Mutating a minibinder against an amidase

The starting design was a 64-residue minibinder that laid two helices across a largely hydrophobic surface of its target, an amidase from Alphaproteobacteria, or possibly one domain of it. Binding was never measured, and every structure and outcome here is a computed prediction.

Target sequence: MFTPIKNTPPGLVALDATGKITDADYKDTFEPQLDAAVAAHSKARVLIRFGPEFDGYSAHAALDDAMLGMKHWSHFERLAVVTDVDWIEHGVRLFAPLIPAKVRIFPVGSLDEALAWAAA

Starting binder: NRFDEVFKEFIETQKKGIKLRNRYMNESDSMSDKEEKELLDESEYYFLKLFGLFLELIEIKAEQ

A model of the two together, with the target as the first chain:
């Protein structure tokens, strides 16, 4: 599930990924918040944390992540990914050059730095 | 081997997608709505192809 991160700066969509991420998590939580940020600010600043309680994606949720990225391809300004999970880091590094946004990866221990960067 | 072949196709496809992203970054202010839509549709095709290739690479590694 996606849960809000406490003390998130205004204007930032900051979500913590816990358990196994499903299609419903994208459709019910992430997509509505991204749509609202784009409607309010024309571009979105996003942070997603994949911490110790993260258990992976369903195959359909991984496809939904890719499709959501393509739907808003030109509407991202900053994307912060906070993770120690190797395959997430490698995927982000391989796909980030395909979108017109600033993308950074932070270790789980650097959440406060990542929040400041994503909100800047 | 199979991993190397899939990875080579991934890299070739990624270059095409990056070229479209760079074109958007450099030219979007001068694009018509039609040109922008065609670029976004082509970018979507490469992105989905890359996503399929990435999942295949992960699956091949998991079989090891």
């Amino acid at each position: 599930m996606f849960t809000p991160i406490k003390n998130t700066p205004p204007g930032l969509v900051a979500l913590d990924a816990t358990g196994k991420i499903t299609d419903a998590d994208y459709k019910d939580t992430f997509e509505p918040q991204l749509d609202a940020a784009v409607a309010a600010h024309s571009k979105a600043r996003v942070l997603i944390r994949f911490g110790p309680e993260f258990d992976g994606y369903s195959a359909h949720a991984a496809l939904d992540d890719a499709m959501l990225g393509m739907k808003h391809w030109s509407h991202f300004e900053r994307l912060a990914v906070v993770t120690d999970v190797d395959w997430i880091e490698h995927g982000v590094r391989l796909f980030a050059p395909l979108i017109p946004a600033k993308v950074r990866i932070f270790p789980v221990g650097s959440l406060d730095e990542a929040l400041a960067w994503a909100a800047a | 081997n199979r991993f190397d072949e899939v990875f080579k196709e991934f890299i070739e496809t990624q270059k095409k997608g990056i070229k479209l992203r760079n074109r958007y970054m450099n030219e979007s202010d001068s694009m018509s709505d039609k040109e922008e839509k065609e670029l976004l549709d082509e970018s979507e095709y490469y992105f989905l192809k890359l996503f399929g290739l990435f999942l295949e690479l992960i699956e091949i590694k998991a079989e090891q």

The binder's first helix ran along the target from L94 to P100 and reached W73 and S74 in a nearby loop. Its second helix covered target residues from A62 to W73, along with F95 and L98. Each step mutated the binder and was compared with the parent, meaning the best design up to that point.

Step 1 combined R21→W, S43→W and F51→Y. In the first helix, R21 had touched target W73 and L98 to P100, hydrogen bonding to the I99 backbone. In the second, S43 had grazed target M70 and W73, while F51 lay against A62, L63 and A66. The calculation disfavored the variant and gave no reliable pose. Three larger side chains may have crowded the interface.

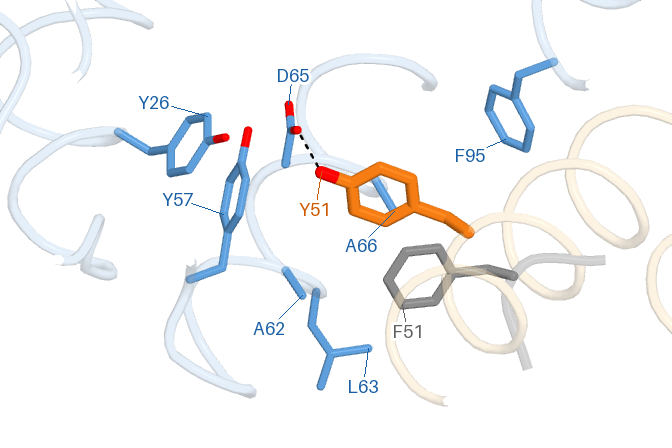
F51→Y near target A62, L63 and A66, with the old side chain gray, the new one orange and target residues blue. The close-ups each come from a single predicted structure, whose polar contacts are dashed; only those that persist from model to model count as bonds in the text.

Step 2 made I18→W, Y24→L and L40→I. I18 had rested on target P97, Y24 on target W73, S74 and P100, and L40, from the second helix, on target W73. This design was predicted to bind worse and could not be placed with confidence. The replacements were all hydrophobic, suggesting that shape mattered as well.

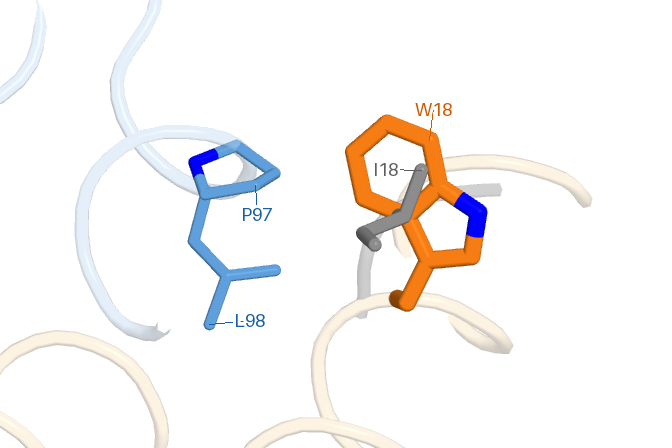
I18→W beside target P97 and L98.

Step 3 tried F10→L, F47→Y and L48→A. F10 had contacted target L94 and F95, F47 target A66, M70, F95 and L98, and L48 target M67. Predicted binding was about unchanged, so the parent stayed. L10 kept target L94, Y47 kept all its partners but L98, and A48 met target M70. New packing of binder Q14 and L50 against target L94 may have offset the losses.

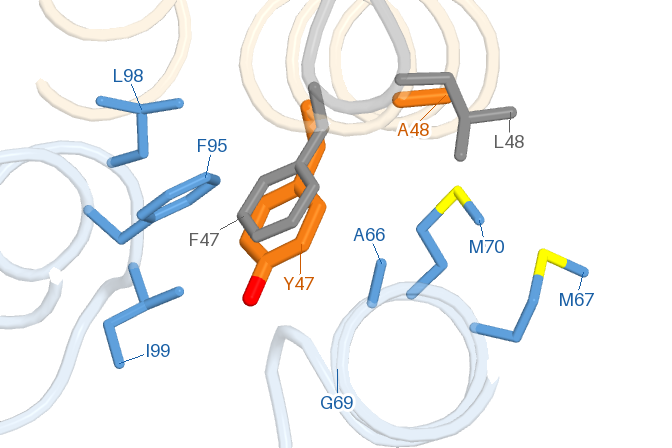
F47→Y and L48→A among target A66, M67, M70 and F95.

Step 4 introduced R21→Y, M25→R and L50→F. R21 had bonded to the target I99 backbone, M25 had touched target P100, and L50 had sat against target F95 and L98. The set was computed to be unfavorable, with no dependable pose. Tyrosine may have been unable to reproduce arginine's bond, though the other mutations could equally be responsible.

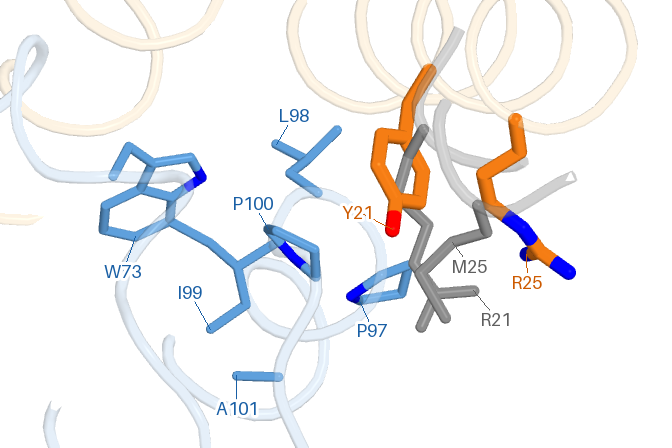
R21→Y and M25→R near target W73 and P97 to A101.

Step 5 paired G17→E with L40→K. G17, in the first helix, had only brushed target L98, and L40 had leaned on target W73. Predicted binding was worse and the placement uncertain. Charged groups are costly to strip of water, which may have made them poor neighbors for these hydrophobic residues.

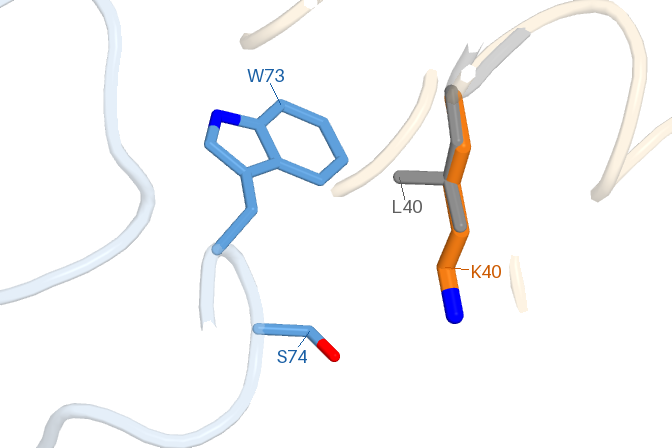
L40→K by target W73 and S74, with the variant overlaid on the parent's pose.

Step 6 made F51→G and F54→K in the second helix. F51 had covered target A62, L63 and A66, and F54 target G91, L94 and F95. The pair was disfavored by the calculation, and no clear arrangement emerged. Removing both rings probably cost nonpolar packing, and glycine also tends to destabilize helices.

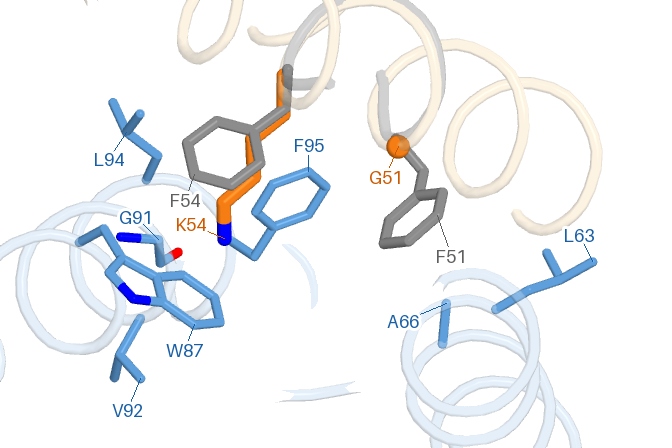
F51→G and F54→K near target L63, A66, L94 and F95, overlaid on the parent's pose.

Step 7 tested Y24→N alone, replacing a ring that had lain against target W73, S74 and P100. The mutant was predicted to bind worse and lacked a trustworthy pose. Here the effect belonged to a single position, where asparagine was probably too short and polar to stand in for tyrosine.

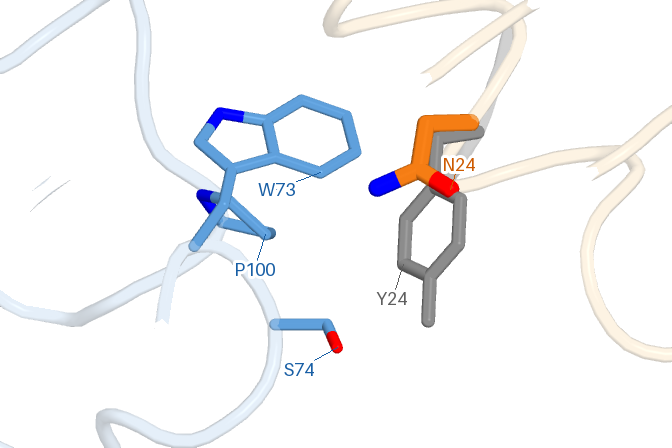
Y24→N with target W73, S74 and P100, overlaid on the parent's pose.

Step 8 tested E44→Y alone, replacing a second-helix glutamate that had skimmed target M67 and M70. The calculation favored it, and it became the parent. Y44 packed against target G69, M70 and W73 and hydrogen bonded to the A66 and M70 backbones. A large uncharged side chain probably suited this patch better than a carboxylate.

The pose also shifted. Binder R21 gained contact with target P97 and a bond to the A101 backbone, and the binder's L40 backbone bonded to target W73. Meanwhile F10 left target F95, and Y24 left target W73 and S74.

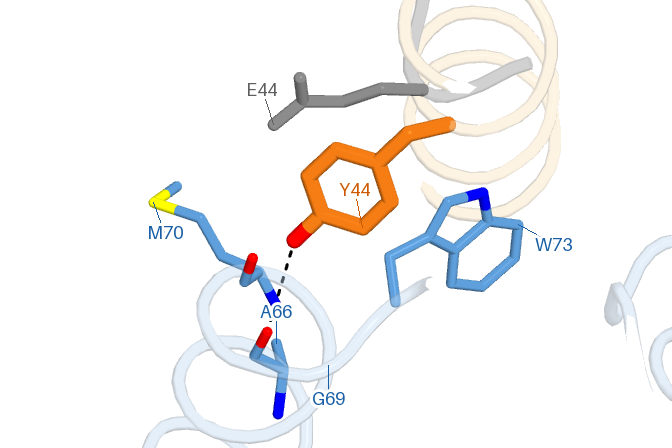
E44→Y among target A66, G69, M70 and W73, with the old binder overlaid on the new pose.

Step 9 combined F10→A and Y24→Q. In the new parent, F10 touched target L94, while Y24 lay on target P100 and hydrogen bonded to target K43. The pair was computed to be unfavorable, leaving the pose unresolved. Glutamine can form hydrogen bonds, but it may have lacked the flat face that fits against proline.

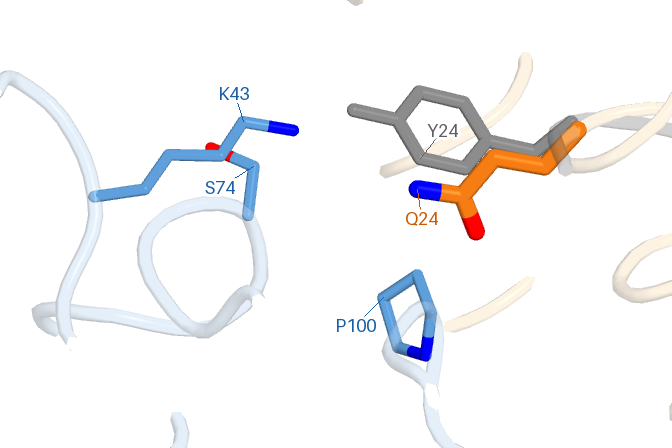
Y24→Q near target K43, S74 and P100, overlaid on the parent's pose.

Step 10 made I18→V, R21→K and F47→L. I18 had touched target P97 and L98, R21 had bonded to the target I99 and A101 backbones, and F47 had met target W73, F95 and L98. The variant was predicted to bind worse, with no convincing placement. Each swap kept the broad chemistry but shortened the reach, and lysine lacks arginine's branched set of hydrogen bond donors. Either difference could have mattered.

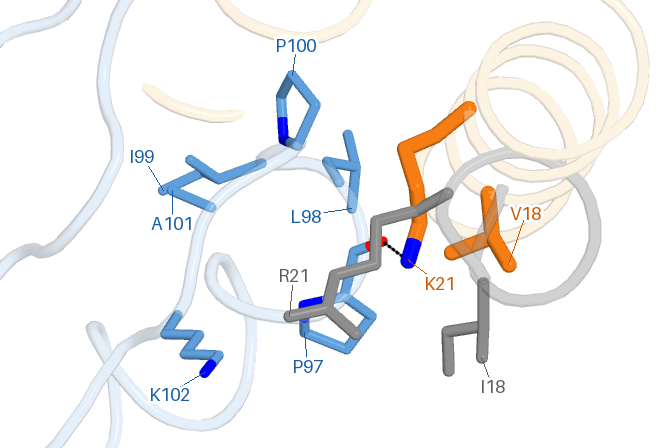
R21→K and I18→V along target P97 to K102.

Step 11 paired Q14→R with L50→T. Q14, in the first helix, had hydrogen bonded to the target L94 backbone, and L50 had contacted target F95 and L98. Strongly favored by the calculation, both mutations were carried forward. R14 kept the bond and added packing on target L94 and L98, T50 retained leucine's partners, and binder F54 picked up target L94. The longer side chain at 14 may have covered more nonpolar surface, but neither mutation was tested alone.

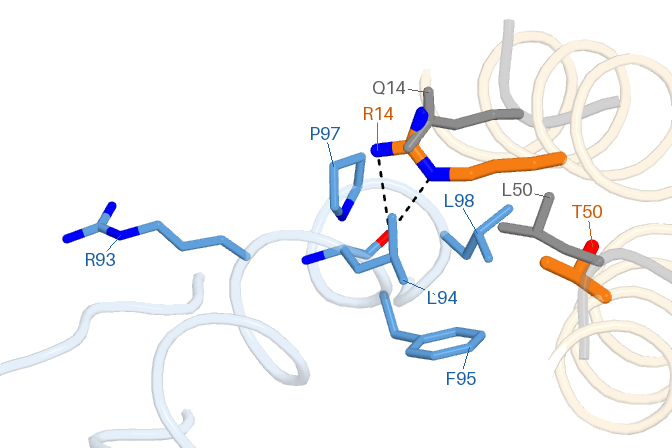
Q14→R and L50→T around target L94, F95 and L98.

Step 12 introduced Y24→H, M25→A and L40→A. Y24 had engaged target K43 and P100, M25 target P100 and A101, and L40 target W73, S74 and P100. Predicted binding was far worse. H24 and A40 made only glancing contact, A25 had no consistent partner, and R21 traded its bond to the target A101 backbone for one to P97. The smaller side chains probably left these target loops poorly covered.

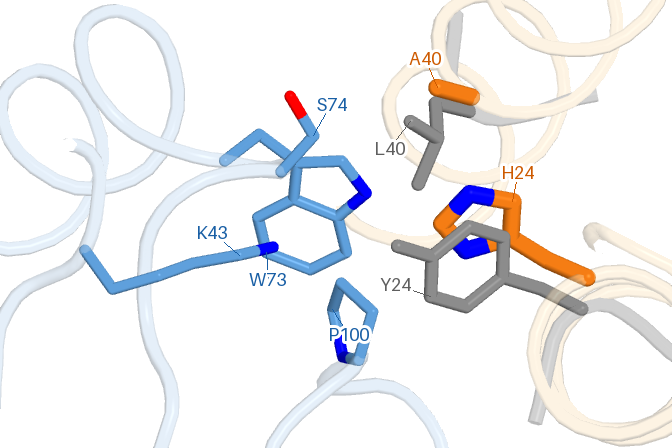
L40→A and Y24→H near target K43, W73, S74 and P100.

Step 13 tried F10→H and F51→D, where the phenylalanines had rested on target L94 and F95 respectively. The change was computed to be highly unfavorable and yielded no reliable pose. Polar groups, especially a charged aspartate, were probably a poor match for those nonpolar partners.

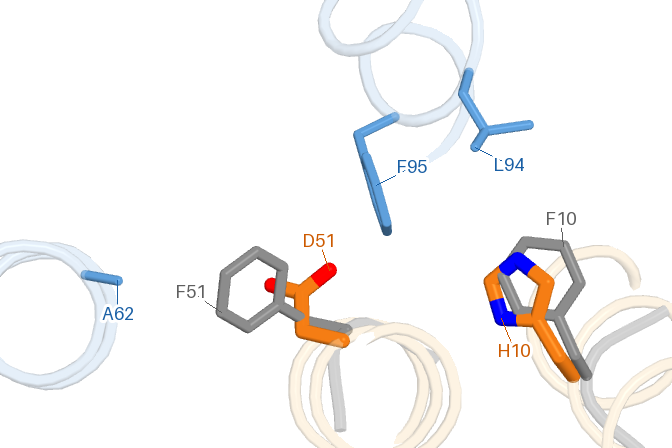
F51→D and F10→H by target A62, L94 and F95, overlaid on the parent's pose.

Step 14 made R14→Y, Y44→M and F54→V. R14 had held target L94 and L98, Y44 had bonded to the target A66 and M70 backbones beside W73, and F54 had touched target L94 and F95. This design was predicted to bind better and became the parent. Y14 preserved arginine's packing and backbone bond. M44 lay on target M70 and W73 without tyrosine's bonds, and V54 kept target F95.

Elsewhere, F47 gained target I99 and L48 gained target M70, while F10 lost target L94 and I18 lost target L98. These mixed changes do not clearly explain the gain, though they suggest that position 44 could do without hydrogen bonds.

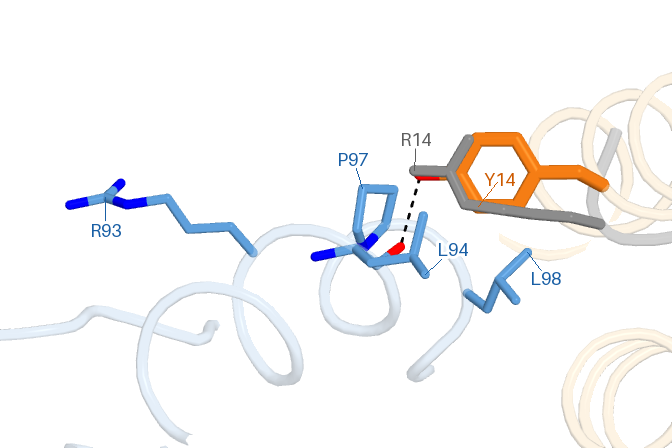
R14→Y beside target R93, L94, P97 and L98.

Step 15 combined I18→A, M25→Q and F47→V. I18 had contacted target P97, M25 target P100 and A101, and F47 target W73, F95, L98 and I99. The calculation strongly disfavored the variant and could not place it confidently. Lost hydrophobic bulk on both helices is a plausible cause.

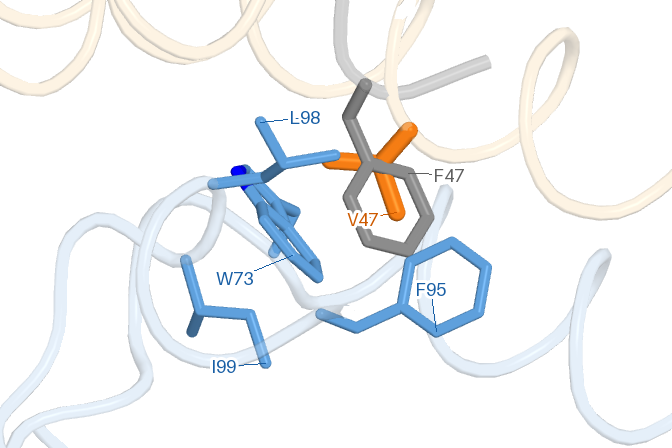
F47→V amid target W73, F95, L98 and I99.

Step 16 paired S43→A with F51→P. S43 had hydrogen bonded to target W73, and F51 had lain against target F95. The design was predicted to bind far worse. Both new residues still touched those partners, but the serine bond disappeared, as did the bond from the L40 backbone to target W73. F47 and V54 also lost target F95. Proline may have distorted the second helix, although its effect cannot be separated from alanine's.

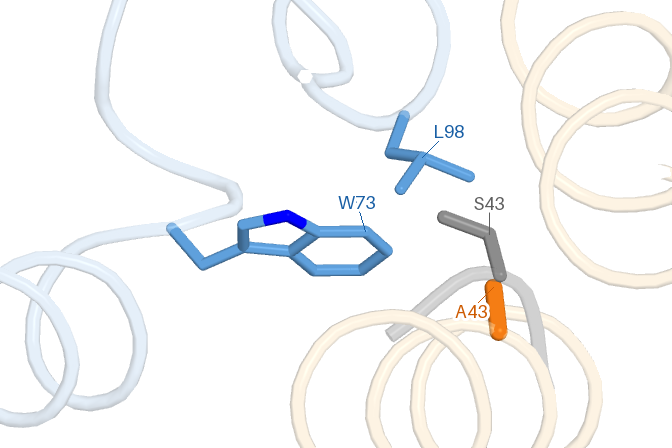
S43→A next to target W73 and L98.

Step 17 made R21→Y and L40→M. R21 had stretched along target P97 to I99, bonding to the I99 and A101 backbones, and L40 had nestled against target W73, S74 and P100. The pair was computed to be very unfavorable, with no dependable pose. As in earlier replacements of R21, losing its backbone bonds may have contributed.

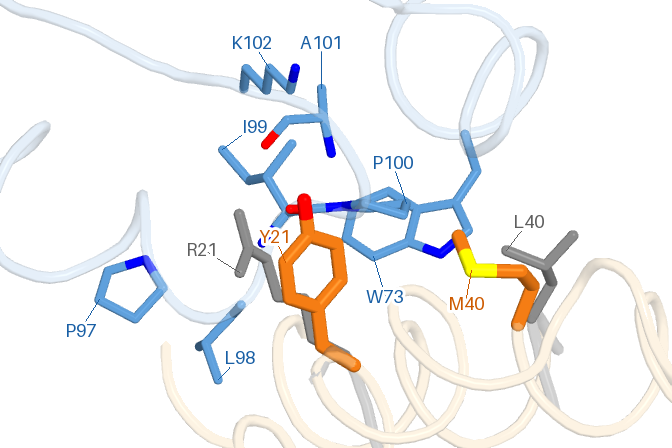
R21→Y and L40→M near target W73 and P97 to K102, overlaid on the parent's pose.

The best design came from step 14 and was predicted to bind far better than the start. It carried Q14→Y, E44→M, L50→T and F54→V.

Final binder: NRFDEVFKEFIETYKKGIKLRNRYMNESDSMSDKEEKELLDESMYYFLKTFGLVLELIEIKAEQ

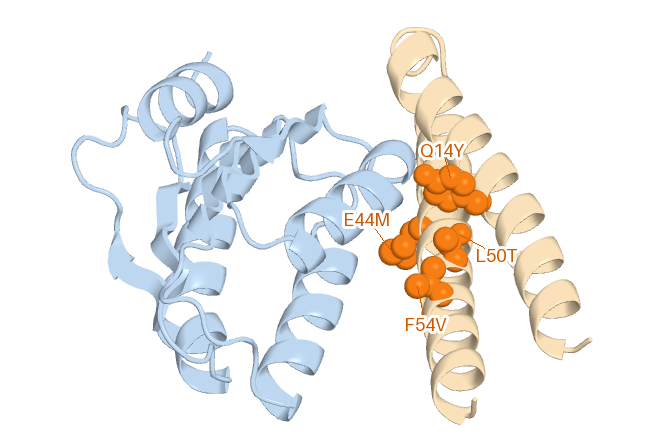
The final complex, with the target pale blue, the binder pale orange and side chains that differ from the start as orange spheres.

The predictions favor a binder that covers the target's hydrophobic surface at M70, W73 and L94 to P100 while hydrogen bonding to its exposed backbone. On the binder's first helix, that means a long side chain at 14, tyrosine or arginine, that both packs and bonds, and arginine at 21 for the target I99 and A101 backbones. Tyrosine at 24 and hydrophobic residues at 18 and 25 cover the target's prolines.

On the binder's second helix, the predictions favor leucine at 40, serine at 43 and a large uncharged residue at 44 around target W73, with aromatic rings at 47 and 51 against target F95. Smaller residues were accommodated at 50 and 54. Designs were disfavored when they replaced R21, shrank Y24, removed the ring at 47, put charge at 40 or 51, or placed glycine or proline at 51. Only positions 24 and 44 were mutated alone, so the other preferences are inferred from combinations and modelled contacts.